Researcher: What surface of the target does this binder cover?

Modeller: A mostly helical patch, with some strand and loop, on a cyclic nucleotide-binding domain-containing protein from Bacteroidota. All structures and outcomes here are computed predictions, plausible but unverified by experiment.

Researcher: The target sequence is: MDSDLHRTLSQLGRELSVKTLQTLIDVGDTVNRLYLIKEGGLVLNHVHPKTGEERAINFFIPGFHPIATAAEPYYLGTPSIYTLKAFTPTQLVELTKPDFDAFVNSSPWAAQMQDIGVRALLEKNTLRAMLISLSSLEMLQYLQEHYPAILQQVPSKYIADFLGISPQWLSKLKHQL

The starting minibinder, 63 residues long, is: MSSSREDQEFLVALDTMIDEPLLAYQETADEEGTLPEGFREYYRETMEEVLEALIEFIERKSR

Backbone model:
């Protein structure tokens, strides 16, 4: 993220400290906030409507996806089917949707913010497509080279969910690095 | 020429498409303990569709 944008967003929002496993978004919520990650990290889980099973579908750390929300309920105004939780002690800047929208729309930031969102989708799609194309070991080598912060900061169970592999498989492969 | 709301809805739809095959894949594997042979192809096709849609969106917005 551009350092000027990061600084500006940090000044617009409210600083917030959250504990491990503290919930920021829960199922059924109206989502009208987003979070800039200063330190630590958040996990976004899909919650199965029948079983209540949570499955990590994204995560947010300063070095990877540093702006967090549940995009579907945030933009569409629908009740959330996701949870957003801290996976470690985390420092955030909380921004309301009205304040963020006003900031983006009142300046040349609109194009930059859209570009950030599109690039995040490209990165997510590329990482998952690589699971299909690469061996699991090659995938971990790619993450170590290009996204070392993920391997260093994100709990292995959420990495496994994000990549669609078992935690046992991921653990085995990590020993081979 | 699309409105900001239309662009947001389009990108949210793509974000949802990225997650659908993963969730279906994991749910099916949990039930049977093995992965159905066709899920990797379904996954690949979906990711290619999303990539094409994102590229088209970028090209349209760059003009």
């Amino acid at each position: 993220m551009d350092s000027d944008l990061h600084r500006t967003l940090s000044q617009l929002g409210r600083e917030l400290s959250v504990k491990t496993l503290q919930t920021l978004i829960d199922v059924g919520d109206t989502v009208n906030r987003l979070y800039l990650i200063k330190e630590g990290g958040l996990v976004l889980n899909h919650v199965h409507p029948k079983t209540g099973e949570e499955r990590a579908i994204n995560f947010f750390i300063p070095g990877f996806h540093p702006i967090a929300t549940a995009a579907e309920p945030y933009y569409l105004g629908t009740p959330s089917i996701y949870t957003l939780k801290a996976f470690t002690p985390t420092q955030l800047v909380e921004l309301t949707k009205p304040d963020f929208d006003a900031f983006v729309n009142s300046s040349p930031w609109a194009a930059q913010m859209q570009d950030i969102g599109v690039r995040a989708l490209l990165e997510k799609n590329t990482l998952r497509a690589m699971l299909i194309s690469l061996s699991s070991l090659e995938m971990l080598q790619y993450l170590q080279e290009h996204y070392p912060a993920i391997l260093q900061q994100v709990p292995s169970k959420y990495i496994a969910d994000f990549l669609g592999i078992s935690p046992q498989w991921l653990s085995k492969l990590k020993h081979q690095l | 020429m699309s409105s900001s709301r239309e662009d947001q809805e389009f990108l949210v739809a793509l974000d949802t498409m990225i997650d659908e095959p993963l969730l279906a894949y994991q749910e099916t594997a949990d039930e049977e303990g093995t992965l159905p042979e066709g899920f990797r192809e379904y996954y690949r096709e979906t990711m290619e569709e999303v990539l094409e849609a994102l590229i088209e969106f970028i090209e349209r917005k760059s003009r």

Each variant is compared with the parent, the best design so far. In the binder's second helix, Leu51 grazes target Leu122 and Asn125. Is predicted binding preserved, improved, or reduced following Leu51 to Gln?

Modeller: Preserved, and the parent stays. Glutamine brushes the same pair just as lightly, suggesting that this side chain contributes little.

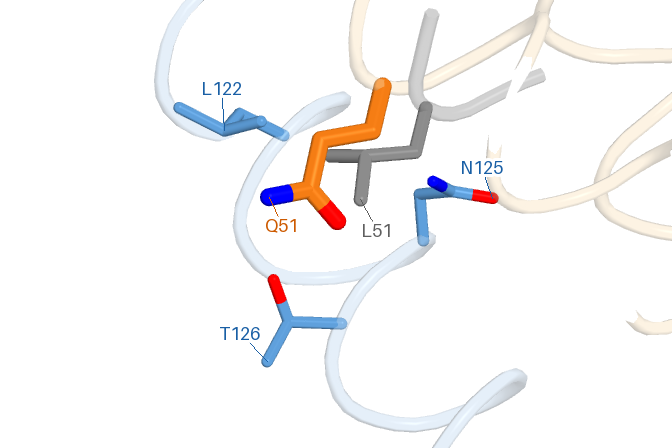
Binder Leu51 to Gln, with the old side chain gray, the new one orange, and target Leu122, Asn125 and Thr126 blue. Only one of the repeated predictions is pictured each time, with dashes for its possible hydrogen bonds; the text follows the consensus of the predictions, so the two can differ.

Researcher: Further along that helix, Phe57 rests against target Gln114 and Val118. True or false: with Phe57 to Ser, predicted binding no longer matches the parent's.

Modeller: True, it is predicted to bind less well, so Phe57 stays. Serine makes no lasting contact, and hydrogen bonds to target Arg128 and His48 disappear elsewhere. It is probably too small and polar to cover Val118.

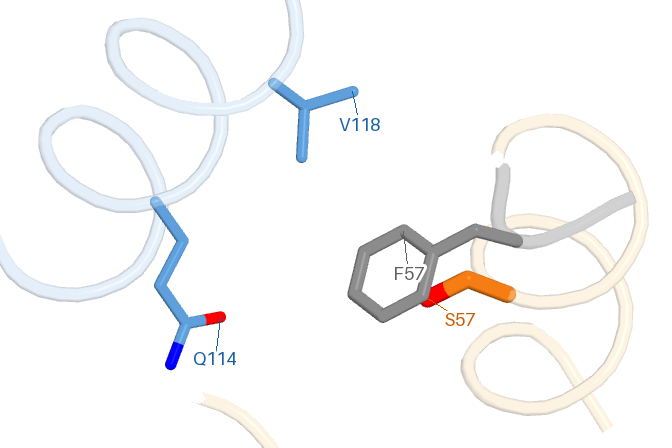
Binder Phe57 to Ser, with target Gln114 and Val118.

Researcher: Leu11, in the binder's first helix, lies against target Val118 and Leu121. Does Leu11 to Met reduce binding?

Modeller: No, predicted binding holds, and the parent is unchanged. Methionine meets both residues, apparently serving as a similarly sized hydrophobic substitute.

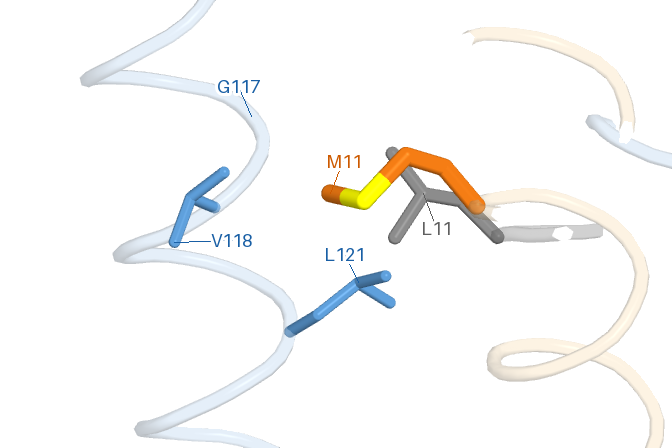
Binder Leu11 to Met, with target Gly117, Val118 and Leu121.

Researcher: Binder Gln26, also in the first helix, leans on target Arg55 and hydrogen-bonds to the backbone of target Asp161. Does the Gln26 to Asn variant bind less well than the parent?

Modeller: No, about as well in the predictions, so it is not adopted. The shorter amide still touches Arg55 and hydrogen-bonds to it instead of Asp161, plausibly an even trade.

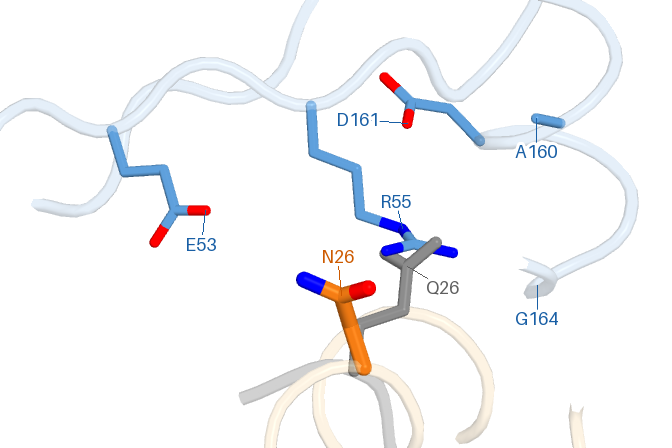
Binder Gln26 to Asn, with target residues including Arg55 and Asp161.

Researcher: Midway along that helix, Asp19 touches target Ile57 and forms salt bridges with target Lys124 and Arg128. Up, down, or flat: how does Asp19 to Ser affect predicted binding?

Modeller: Down, so Asp19 stays. Serine only skims Lys124, and binder Ile18 loses its backbone hydrogen bond to Arg128. The likely cost is leaving two positive side chains without this negative partner.

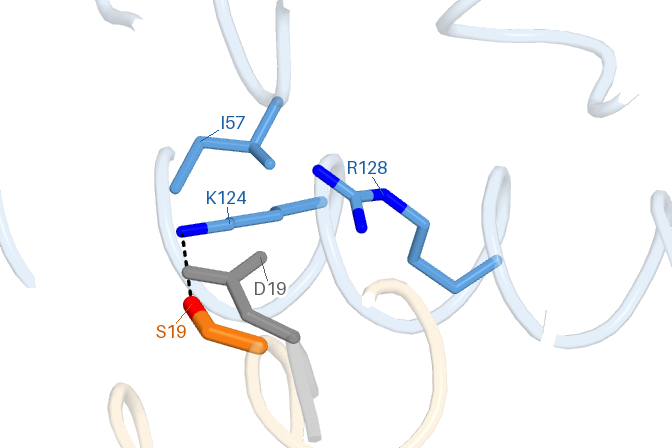
Binder Asp19 to Ser, with target Ile57, Lys124 and Arg128.

Researcher: Glu27, late in the binder's first helix, hydrogen-bonds to target His48. Can you tell me whether Glu27 to Gln improves or worsens binding?

Modeller: Neither; the prediction looks neutral, and the parent stands. Glutamine hardly reaches His48, so that bond seems dispensable.

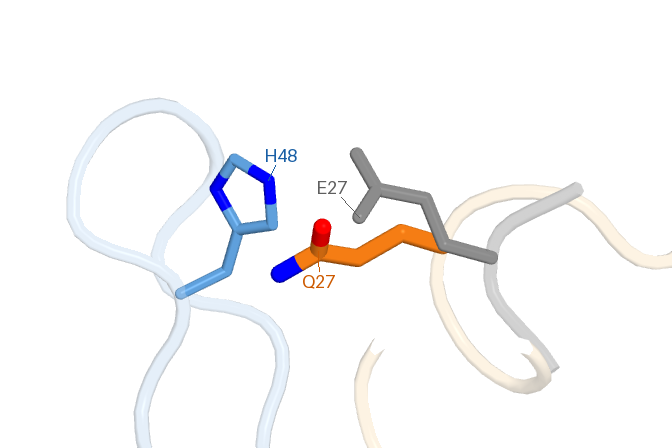
Binder Glu27 to Gln, with target His48.

Researcher: Thr16, on the same helix, has only a glancing contact with target Glu72. Is binding preserved, improved, or reduced following Thr16 to Val?

Modeller: Predicted binding is preserved, and Thr16 remains. Valine sits more snugly against Glu72, while binder Gln26 loses its bond to target Asp161. A nonpolar group probably gains little beside a charged one.

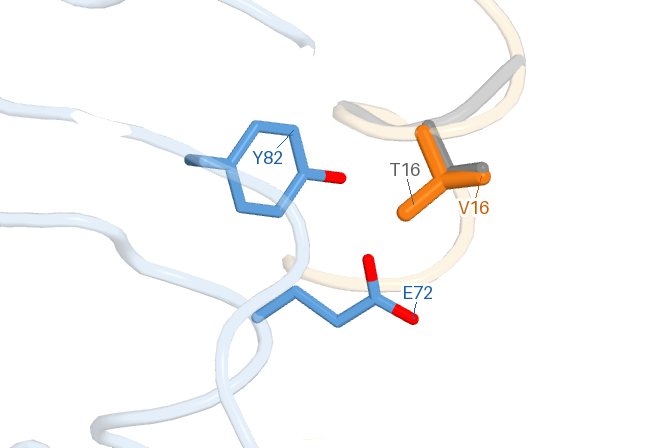
Binder Thr16 to Val, with target Glu72 and Tyr82.

Researcher: Back to binder Gln26, which contacts target Arg55 and Asp161. True or false: with Gln26 to Leu, the binder no longer binds as well as the parent.

Modeller: False; it is predicted to bind better and becomes the parent. The binder shifts, and leucine lies against target His46 and Arg55. Binder Glu27 moves its hydrogen bond from target His48 to His46 and touches target Pro49. Since asparagine changes little, the gain may come from nonpolar packing against the histidine ring and the arginine's carbon chain.

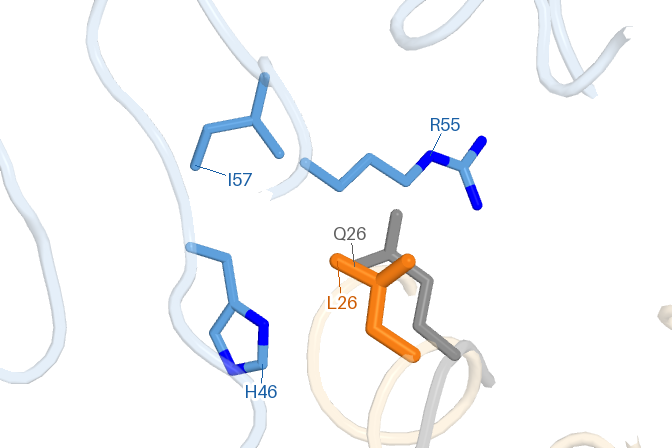
Binder Gln26 to Leu, with the old binder laid onto the new pose beside target His46, Arg55 and Ile57.

Researcher: Tyr43, in the binder's second helix, presses against target Arg128 and Ile132. Does Tyr43 to Phe reduce binding?

Modeller: No, modelled binding holds, and the parent keeps tyrosine. Phenylalanine makes both contacts, suggesting that the hydroxyl adds little.

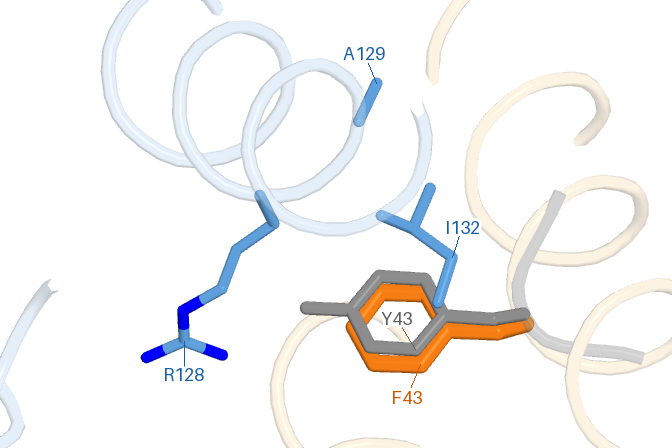
Binder Tyr43 to Phe, with target Arg128, Ala129 and Ile132.

Researcher: Ile18, in the binder's first helix, nestles among target Leu121, Lys124, Asn125 and Arg128, its backbone hydrogen-bonding to Arg128. Does the Ile18 to Glu variant bind less well than the parent?

Modeller: Yes, far less well by prediction, and it is dropped. The variant cannot be placed reliably, so its contacts are unknown. Despite the positive neighbours, burying a carboxylate where isoleucine fits is probably costly.

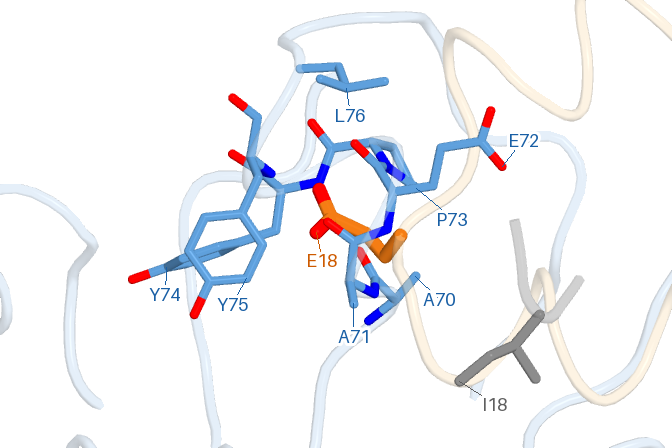
Binder Ile18 to Glu, laid onto the parent's pose, with target residues Ala70 through Leu76.

Researcher: Binder Leu11 still touches target Val118 and Leu121. Up, down, or flat: how does Leu11 to Arg affect predicted binding?

Modeller: Down, sharply, so Leu11 stays. There is no trustworthy pose to inspect. Given that methionine is tolerated, the likely problem is a long, charged side chain on a hydrophobic patch.

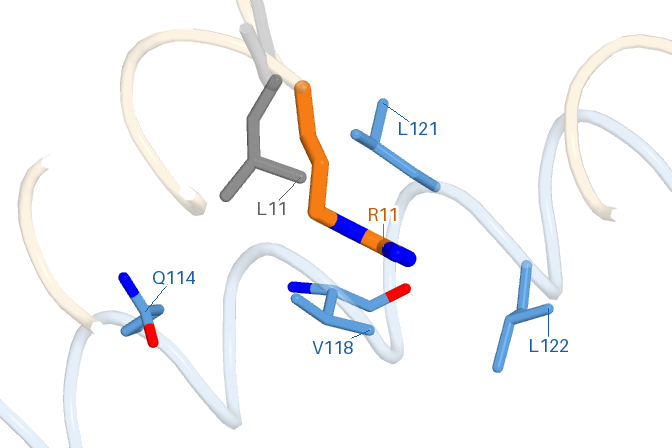
Binder Leu11 to Arg, laid onto the parent's pose, with target Gln114, Val118, Leu121 and Leu122.

Researcher: Leu23, in the binder's first helix, contacts target His46 and Ile81. Can you tell me whether Leu23 to Tyr improves or worsens predicted binding?

Modeller: It worsens it, and the replacement is discarded. Tyrosine touches target His46, Ile57 and Tyr82, hydrogen-bonding to the last. But the binder shifts: its Leu26 and Glu27 lose their interactions with His46, and its Ile18 loses the bond to target Arg128. The larger ring may make its contacts at its neighbours' expense.

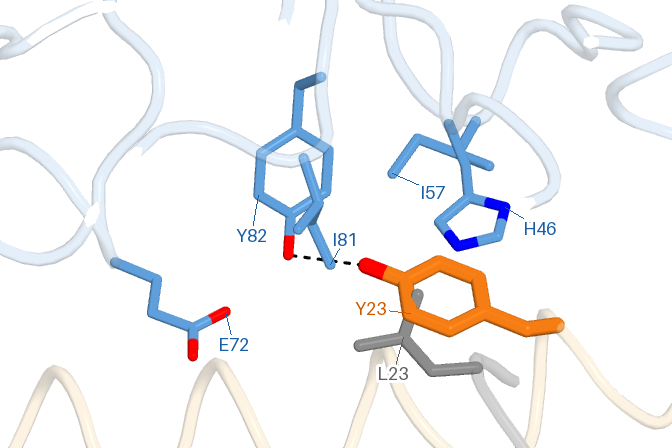
Binder Leu23 to Tyr, with target residues including His46, Ile57, Ile81 and Tyr82.

Researcher: Next door, binder Leu22 sits against target Ile57 and Arg128. Is binding preserved, improved, or reduced following Leu22 to His?

Modeller: Predicted binding is greatly improved, making this the new parent. Histidine rests on target Arg128 and Leu131 and hydrogen-bonds to the target backbone at Asp161 and Phe162. The pose shifts, bringing binder Tyr25 onto Leu131 and binder Leu23 onto Ile57, while binder Leu26 and Glu27 release target His46. A ring that can both pack and hydrogen-bond probably suits this partly polar spot.

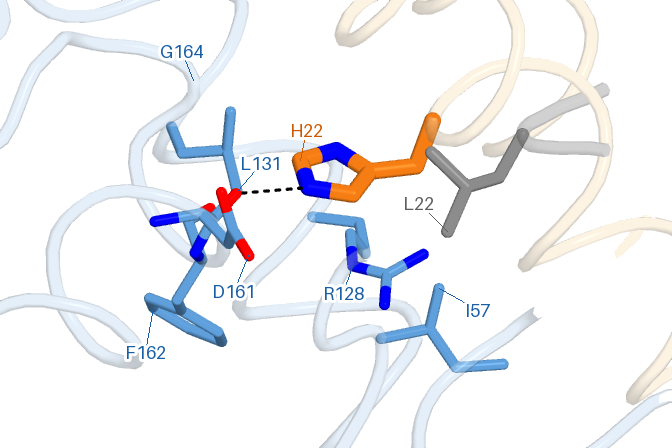
Binder Leu22 to His, with target residues including Arg128, Leu131, Asp161 and Phe162.

Researcher: In this parent too, binder Leu11 covers target Val118 and Leu121. True or false: with Leu11 to Ser, the binder no longer binds as well.

Modeller: True, predicted binding is much weaker, and leucine is retained. Serine scarcely reaches Leu121. Some contacts appear elsewhere, but binder Asp19 loses its salt bridge to target Arg128, and binder His22 its bond to target Asp161. Together with methionine and arginine, this suggests that position 11 needs nonpolar bulk.

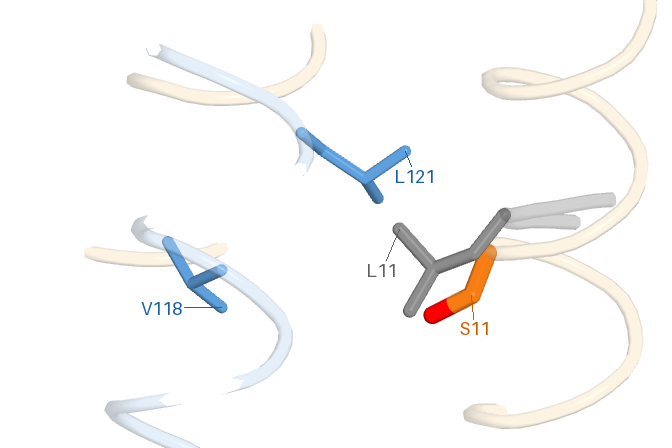
Binder Leu11 to Ser, with target Val118 and Leu121.

Researcher: Glu20, in the binder's first helix, has no persistent contact with the target. Does Glu20 to Lys reduce binding?

Modeller: No, computed binding holds, and the parent stays. Lysine does not engage the target either, which probably explains why reversing the charge is tolerated.

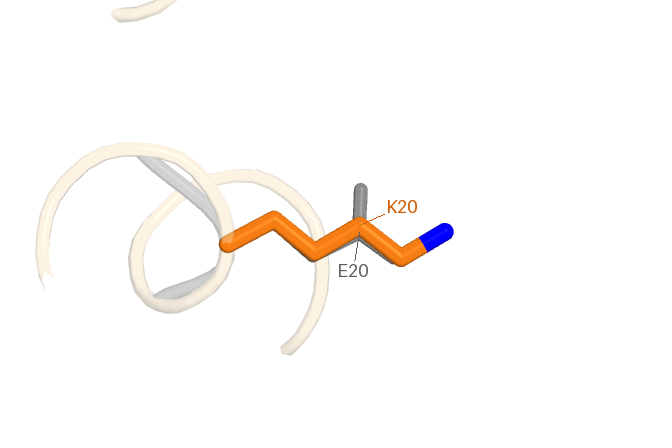
Binder Glu20 to Lys, with no target residue near enough to draw.

Researcher: Arg40, in the binder's second helix, lies against target Ile132 and hydrogen-bonds to its backbone. Does the Arg40 to Lys variant bind less well than the parent?

Modeller: No, it is expected to bind about as well, and Arg40 remains. Lysine keeps the packing without the hydrogen bond, so that bond appears to matter little.

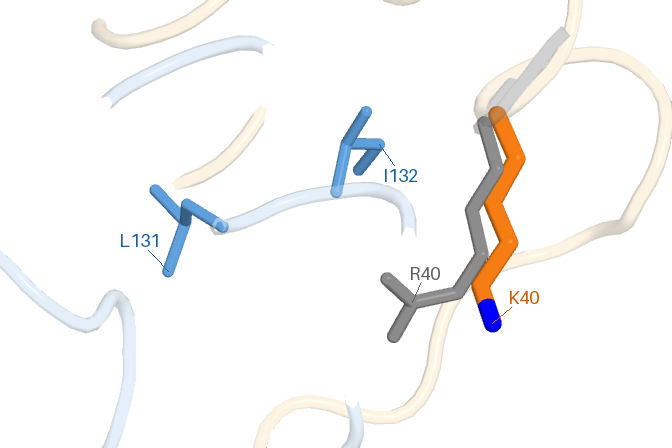
Binder Arg40 to Lys, with target Leu131 and Ile132.

Researcher: Which design comes out best overall?

Modeller: The one carrying Gln26 to Leu and Leu22 to His. Its interface is confidently modelled, and it is predicted to bind far better than the start.

Its sequence is: MSSSREDQEFLVALDTMIDEPHLAYLETADEEGTLPEGFREYYRETMEEVLEALIEFIERKSR

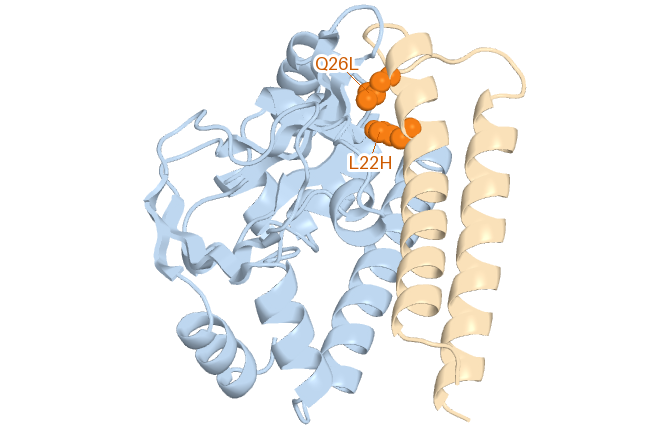
The whole final complex, with the target pale blue, the binder pale orange, and binder His22 and Leu26 as orange spheres.

Researcher: What does this target want from a binder?

Modeller: The predictions favor hydrophobic cover along the target helix bearing Val118 and Leu121: leucine or methionine at binder position 11, with Ile18 and Phe57. They also favor a negative charge at binder position 19, facing target Lys124 and Arg128. Further along the binder, they prefer histidine at 22 to reach the target backbone at Asp161 and Phe162, and leucine over an amide at 26, beside target Arg55.

They argue against arginine or serine at binder position 11, glutamate at 18, serine at 19 or 57, and tyrosine in place of Leu23. Binder positions 16, 20, 27, 40, 43 and 51 each tolerate the one replacement tried, with no predicted gain.